Target, an HTH arsR-type domain-containing protein from Pseudomonadota: MSGKDIPIETLQNKATEAAEFMRLFSAPSRLMLLCHIAQQERSVGDIQNDLGLKQPALSQQLAELRQAGLVKTRRESRTIFYSIADERVEAVMDLLLSLFCGADRHIKSRDGQHAPALSSSSALKSNIGEAAHFARMDPV

Starting minibinder: SDRERLKRILIFLEEEAKEFFAAFIQAAINFGKMMGKSPEEIERKVSEVIREEEEVLRGFRELIEEASNQ

A model of the two together, with the target as the first chain:
């Protein structure tokens, strides 16, 4: 690649990746699945009961999420549980929460992770610390 | 030239930003519905995002114009 030592090519790649990643959340059923699973780990039966989703579309959507690296599975006895595997999913959820709840707190939104819990700044500090411990150790 | 290369990169980034905002707006609409927000509240919040998009895109257009003139 001629001119390979430039941050601009890297920036273009990152911009494309961000747009492609965000498009994963524009489908209503996929967003619903991710929001539901992000609240707590869920089995397929839980998802069917809670959201009223039917097979085989549910299994297909879960497989797509797993193949995209957004969710992961854990086996417990005969049951398979789904949980969030990608910290960027948490970041998108924080952005969406900030949009609908941010005006109440007057929180500066340099980082959408400031509002994982609704309505309280002390709860916000606690949740940010837990999210940072869970998702990343170094910011860069 | 470096200016022509910069201009092309800025146009590319502007287009990616448009696609990002379109996807985010759709996600925000769906998220607001799932939270039980009224259509009116969802519309107000989406309008906030649209205004932010317009400001970001205006910034790109100004930079593109500067790269074209200088």

All structures and binding effects were predicted rather than measured, and may be mistaken.

## Mutant 1: positions 16 and 21

Tighter binding was computed for mutating the binder's glutamate 16 to lysine and phenylalanine 21 to tyrosine, both in helix 1. Lys16 lay against target Ala15 and Thr16, as the glutamate had, and neither ring at position 21 made lasting contact with the target. The contacts did not explain the gain, and neither mutation could be credited alone. This mutant became the parent, the design on which further mutations were made.

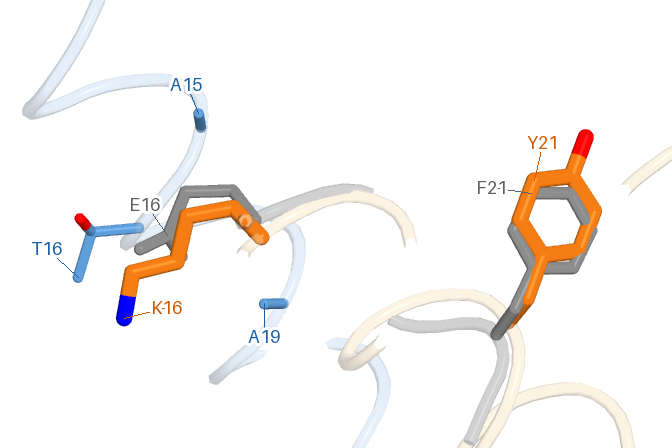
Glutamate 16 to lysine and phenylalanine 21 to tyrosine, with old side chains in gray, new ones in orange, and target Ala15, Thr16 and Ala19 in blue. Each close-up shows one of several predicted models, with close polar atoms joined by dashes; only those that persist from model to model count as bonds in the text.

## Mutant 2: positions 9, 13, 19 and 20

Modeling suggested that, upon mutating isoleucine 9 to methionine, leucine 13 to serine, glutamate 19 to tyrosine and phenylalanine 20 to aspartate, the binder lost much of its affinity. In the parent's helix 1, Ile9 and Leu13 met target Ile8 and Leu11, Glu19 formed a salt bridge with target Arg23, and Phe20 covered target Ala18, Ala19 and Met22. The mutant could not be placed reliably and was dropped. A carboxylate facing that last, nonpolar patch was one likely cost.

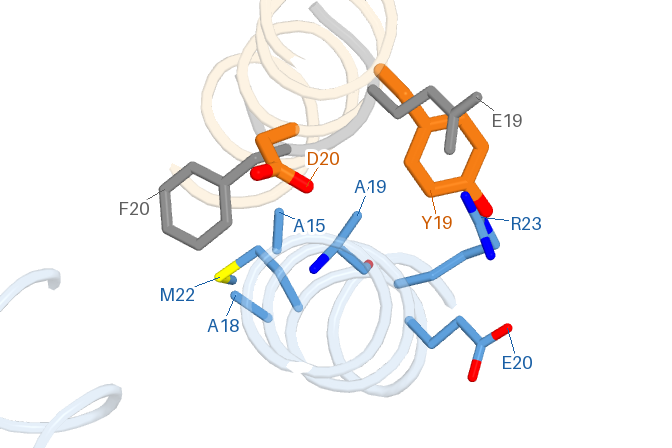
Phenylalanine 20 to aspartate and glutamate 19 to tyrosine, overlaid on the parent's pose beside target Ala18, Ala19, Met22 and Arg23.

## Mutant 3: positions 19, 23, 30 and 34

With glutamate 19 to aspartate, alanine 23 to arginine, asparagine 30 to phenylalanine and methionine 34 to isoleucine in place, the binder was expected to bind far worse. Besides the Glu19 salt bridge, the parent's helix 1 had Ala23 against target Met22 and Arg23, Asn30 hydrogen-bonded to the backbone of target Ser26, and Met34 against target Leu31, Met32 and Cys35. No dependable pose emerged. Placing arginine beside arginine, or losing the asparagine's hydrogen bond, may have contributed. The parent was kept.

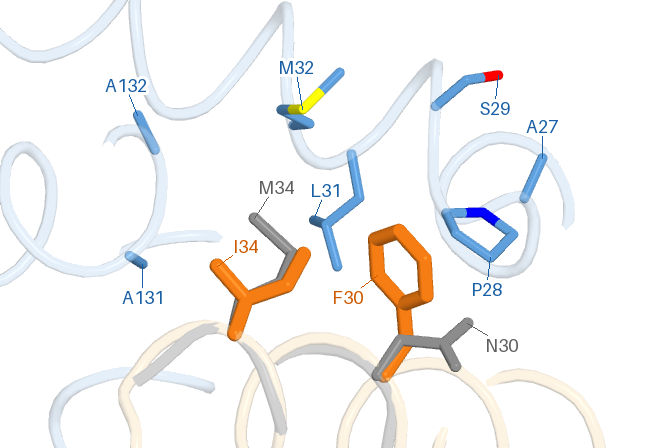
Methionine 34 to isoleucine and asparagine 30 to phenylalanine, overlaid on the parent's pose near target Pro28, Leu31 and Met32.

## Mutant 4: position 28

Carrying alanine 28 to tyrosine, the modeled complex appeared far less stable than the parent. Ala28, in helix 1, had only grazed target Leu96, Leu99 and Phe100. The mutant had no convincing binding mode and was set aside. Light contact did not necessarily mean spare room: the gap probably fitted a methyl group but not a phenol ring.

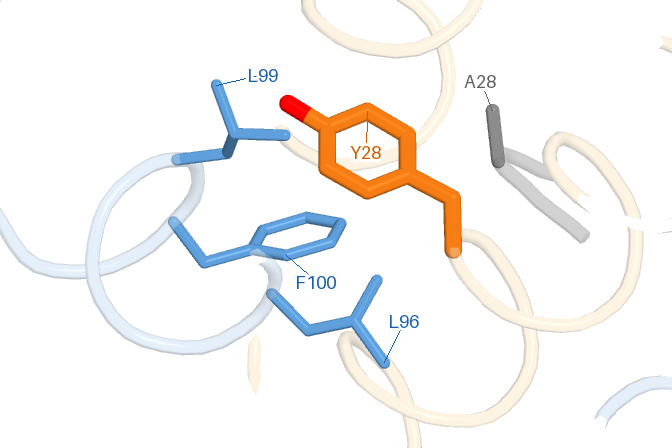
Alanine 28 to tyrosine, with target Leu96, Leu99 and Phe100.

## Mutant 5: position 60

The computed result for phenylalanine 60 to tyrosine was tighter binding. Phe60, in helix 2, had no persistent partner on the target, whereas Tyr60 brushed target Ile128. Meanwhile binder Leu13 loosened from target Leu11. The hydroxyl may have suited a partly exposed edge of the interface, though so faint a contact explained little. This mutant became the parent.

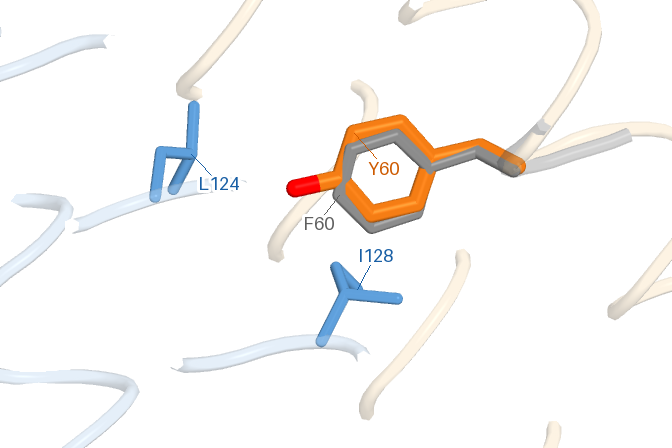
Phenylalanine 60 to tyrosine, with the earlier binder overlaid on the new pose near target Leu124 and Ile128.

## Mutant 6: position 24

Modeling suggested that, upon mutating phenylalanine 24 to leucine, the binder roughly retained its affinity. From the middle of the interface on helix 1, Phe24 reached target Met22, Leu95, Leu96 and Leu99. Leucine kept only Met22 and Leu95, so a smaller hydrophobic side chain apparently sufficed. With no predicted gain, Phe24 stayed.

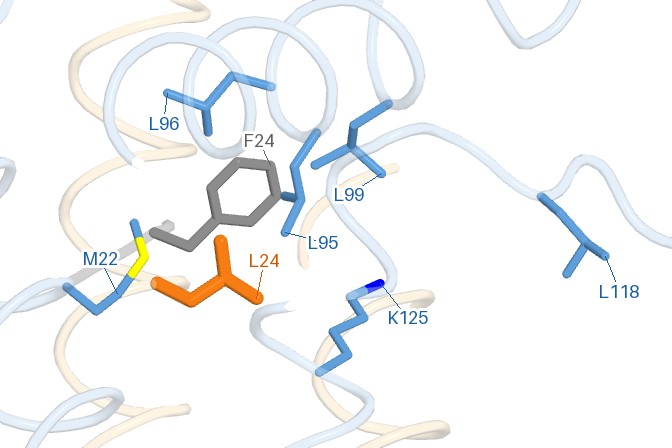
Phenylalanine 24 to leucine, with target Met22, Leu95, Leu96 and Leu99.

## Mutant 7: positions 23 and 24

With alanine 23 to leucine and phenylalanine 24 to tryptophan in place, the binder was predicted to bind much worse. Both original residues rested on target Met22, with Ala23 also against target Arg23 and Phe24 among the target's leucines. Enlarging both may have kept helix 1 from seating, but the mutant's pose was too uncertain to tell which mattered. Neither was kept.

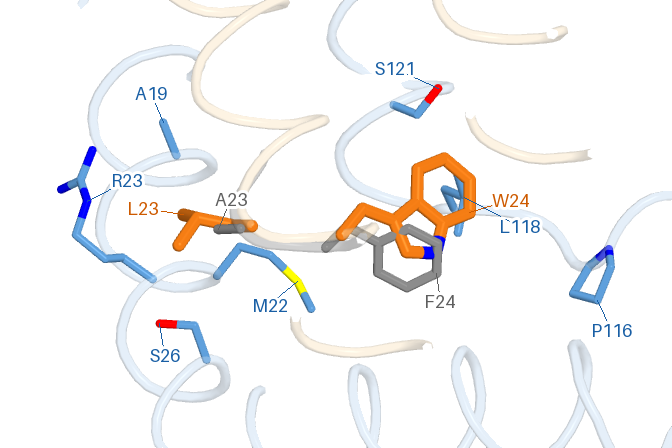
Phenylalanine 24 to tryptophan and alanine 23 to leucine, overlaid on the parent's pose by target Ala19, Met22, Arg23 and Ser26.

## Mutant 8: positions 16 and 60

Carrying lysine 16 to glutamate and tyrosine 60 to phenylalanine, the predicted complex appeared less stable than the parent. Both mutations restored starting residues. Glu16 still lay on target Ala15 and Thr16, while Phe60 lost the light touch on target Ile128. The binder shifted, and its Leu13 settled back onto target Leu11. The result agreed with the benefit of Tyr60 in mutant 5 but left the value of Lys16 unresolved. The parent was retained.

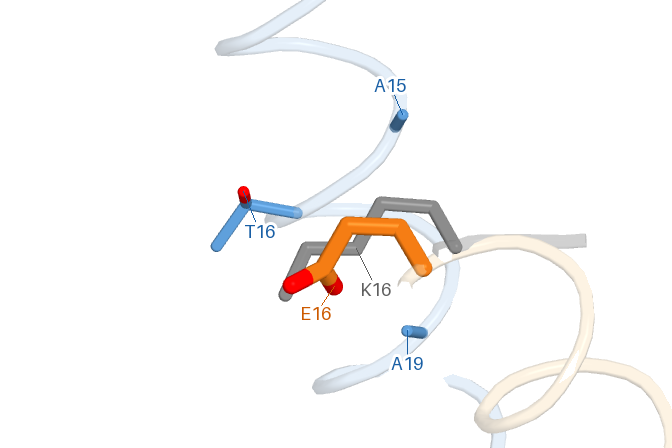
Lysine 16 to glutamate, with target Ala15, Thr16 and Ala19.

## Mutant 9: position 24

Far weaker binding was computed for phenylalanine 24 to tyrosine. The mutant had no trustworthy pose, although it differed by only a hydroxyl. Since leucine had been tolerated, the likely problem was burying a polar group, on a longer side chain, among target Met22, Leu95, Leu96 and Leu99. Phe24 again stayed.

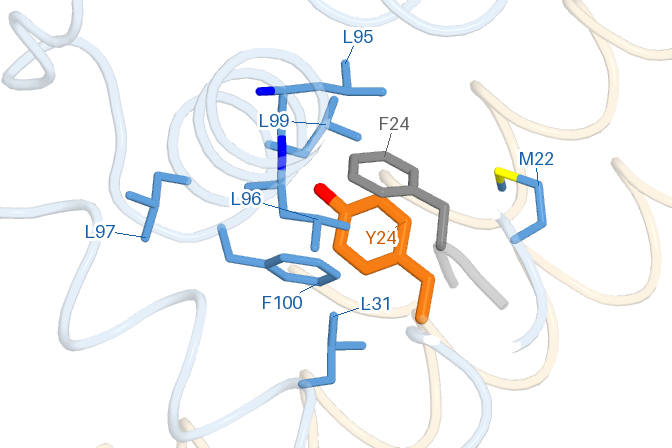
Phenylalanine 24 to tyrosine, with target Met22, Leu95, Leu96 and Leu99.

## Mutant 10: positions 2, 13, 32 and 37

Modeling suggested that mutating aspartate 2 to asparagine, leucine 13 to alanine, glycine 32 to glutamate and lysine 37 to tryptophan cost the binder a great deal of affinity. In the parent's helix 1, Asp2 skimmed target Val140, Leu13 skimmed target Leu11, Gln12 and Ala15, and Gly32 just reached target Phe100. Lys37, in the binder's loop, leaned on that same ring. The mutant could not be positioned with confidence and was discarded. Added charge and bulk around target Phe100 were possible causes, as was the shortened side chain at 13.

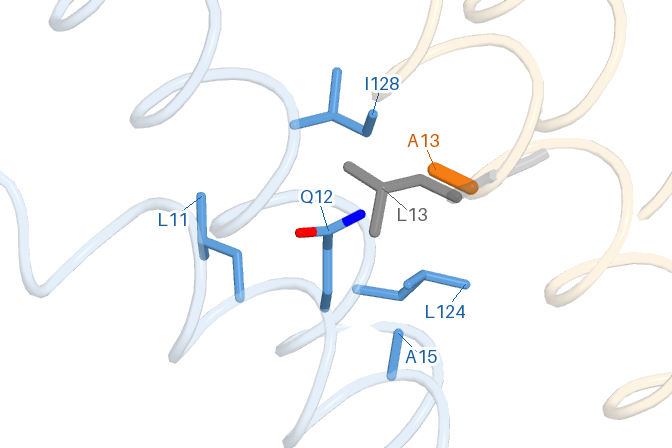
Leucine 13 to alanine, overlaid on the parent's pose near target Leu11, Gln12 and Ala15.

## Mutant 11: position 13

With leucine 13 to phenylalanine in place, the binder was expected to bind worse. Where leucine had made glancing contact, the ring pressed against target Ile8, Leu11, Gln12, Ala15, Phe134 and Ala135. Binder Val56 also met target Ala132, and binder Tyr60 reached target Ala135 and hydrogen-bonded to the backbone of target Ala131. These added contacts did not account for the loss, a reminder that a broader interface need not be a better one. Leu13 stayed.

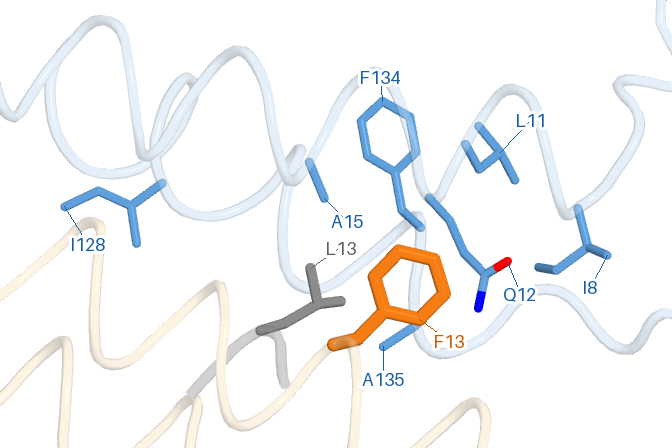
Leucine 13 to phenylalanine, with target Ile8, Leu11, Gln12, Ala15, Phe134 and Ala135.

## Mutant 12: positions 23 and 31

Carrying alanine 23 to valine and phenylalanine 31 to methionine, the modeled complex appeared much less stable than the parent. Val23 extended to target Ser26, while Met31 kept target Cys35, Leu96, Leu97 and Phe100 but lost Leu31. Binder Ala27 and Met35 gained hydrophobic contacts. However, binder Gln26 left target Ser26, and binder Asn30 and Lys45 lost their hydrogen bonds to the target backbone at Ser26 and Leu99. The new packing seemingly could not make up for these losses, and the pair was dropped.

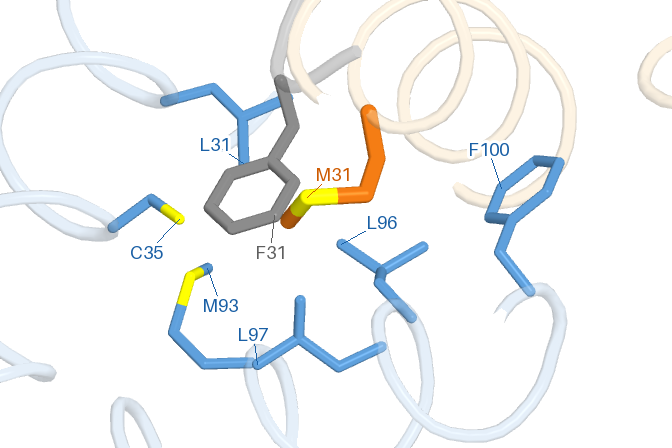
Phenylalanine 31 to methionine, with target Leu31, Cys35, Leu96, Leu97 and Phe100.

## Mutant 13: positions 56 and 60

The computed result for valine 56 to lysine and tyrosine 60 to arginine was far weaker binding. In helix 2, Val56 had made no consistent target contact and Tyr60 had brushed target Ile128. Lys56 and Arg60 only grazed target Asn127 and Glu130, respectively. The binder moved, and its Leu13 regained target Leu11. The new charges apparently found no firm partners to offset the loss of tyrosine, and the parent stood.

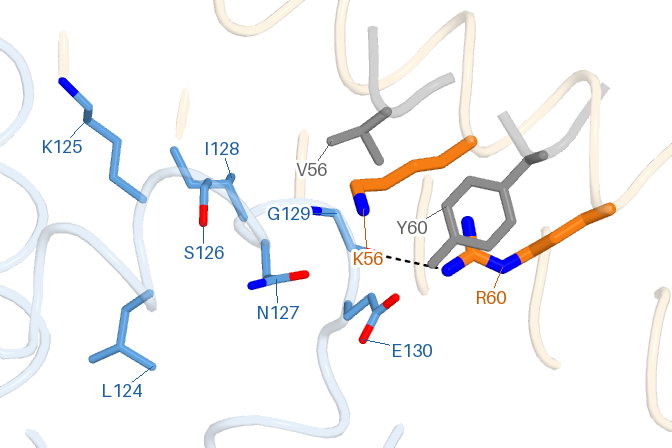
Tyrosine 60 to arginine and valine 56 to lysine, with target Asn127, Ile128 and Glu130.

## Mutant 14: positions 20, 23, 44 and 45

Modeling suggested that, upon mutating phenylalanine 20 to tyrosine, alanine 23 to serine, arginine 44 to glutamate and lysine 45 to arginine, the binder lost affinity sharply. In the parent, Phe20 and Ala23 both met target Met22. In helix 2, Arg44 had no steady target partner, whereas Lys45 lay along target Leu99 and Phe100 and bonded to the Leu99 backbone. Without a reliable pose, the hydroxyl at 20 and the altered geometry at 45 remained only suspects. The mutant was not carried forward.

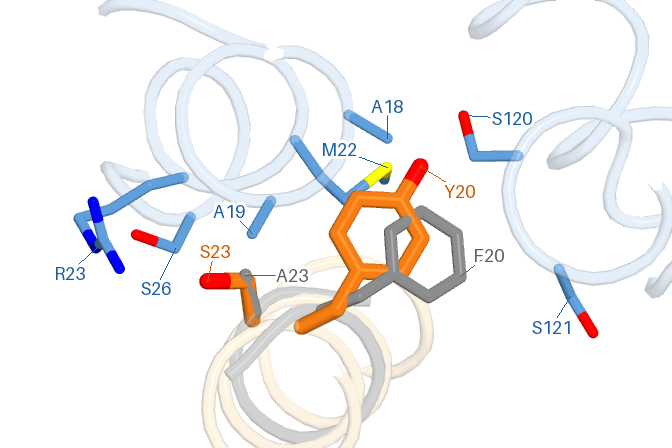
Phenylalanine 20 to tyrosine and alanine 23 to serine, overlaid on the parent's pose beside target Ala18, Ala19, Met22 and Arg23.

## Mutant 15: position 45

With lysine 45 to tryptophan in place, the binder was predicted to bind far worse. Tryptophan still contacted target Leu99 and Phe100, but the hydrogen bond to the Leu99 backbone was gone. Lysine probably suited this site because its flexible carbon chain could lie on hydrophobic residues while its amine reached a carbonyl. Lys45 stayed.

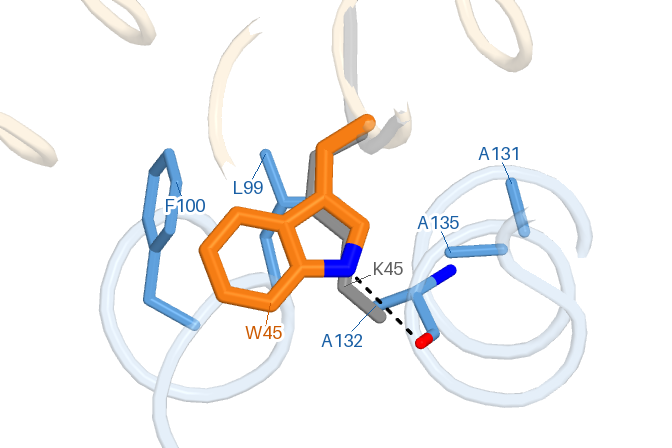
Lysine 45 to tryptophan, with the parent overlaid on the new pose near target Leu99 and Phe100.

## Mutant 16: positions 9, 13, 15 and 23

Carrying isoleucine 9 to alanine, leucine 13 to isoleucine, glutamate 15 to asparagine and alanine 23 to serine, the modeled complex appeared more stable than the parent. Along helix 1, Ala9 kept target Ile8 and added Gln12, and Ile13 sat against target Leu11, Gln12 and Ala131, replacing leucine's loose contacts. Position 15 still had no lasting partner. Ser23 preserved the contacts with target Met22 and Arg23, although binder Glu19 lost its salt bridge to that arginine. A closer fit around positions 9 and 13 may have helped, but no mutation was tested alone. All four were kept.

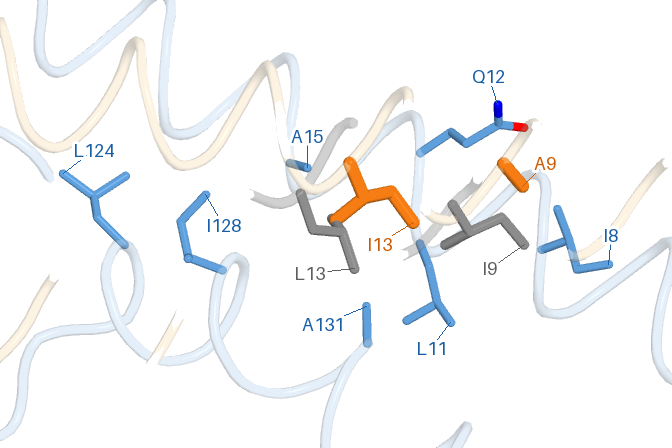
Leucine 13 to isoleucine and isoleucine 9 to alanine, with target Ile8, Leu11, Gln12 and Ala131.

## Final design and target preferences

Mutant 16 was the best design, with far better predicted binding than the start: SDRERLKRALIFIENKAKEFYASFIQAAINFGKMMGKSPEEIERKVSEVIREEEEVLRGYRELIEEASNQ

It differed from the start by Ala9, Ile13, Asn15, Lys16, Tyr21, Ser23 and Tyr60. Its confidently predicted interface extended onto the target's C-terminal region. There, binder Glu52 formed a salt bridge with target Lys125, Tyr60 hydrogen-bonded to the backbone of target Ile128 and Ala132, and Leu63 met target Ala135 and Arg136.

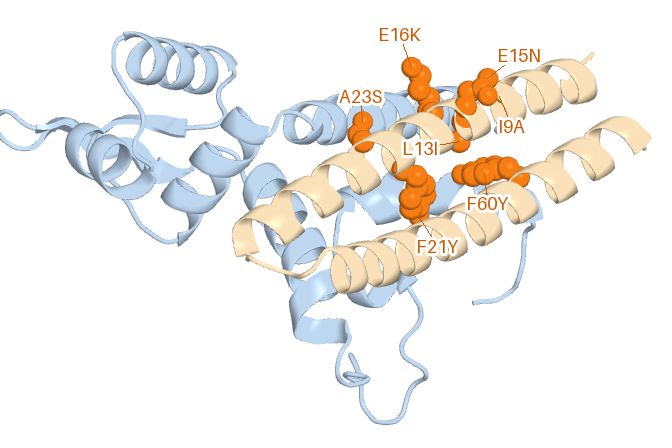
The whole final complex, with the target in pale blue, the binder in pale orange and side chains that differ from the start as orange spheres.

The predictions favored a hydrophobic face on helix 1, with Phe20, Phe24, Phe31 and Met34 covering the target around Met22, Cys35 and Leu95 to Phe100. Of these, only position 24 was varied alone, and it accepted phenylalanine or leucine but not tyrosine. The favored designs kept alanine at 28, a small alanine or serine at 23, and an aliphatic side chain at 13. They also offered hydrogen bonds to the target backbone from Asn30, Lys45 and Tyr60, with single mutations supporting the choice of lysine and tyrosine. The Glu19 salt bridge appeared dispensable.

The predictions disfavored tyrosine at 28, phenylalanine at 13 and tryptophan at 45. Less certainly, because the mutations came in groups, they also argued against bulk at 23, polar groups at 20 and positive charges at 56 and 60.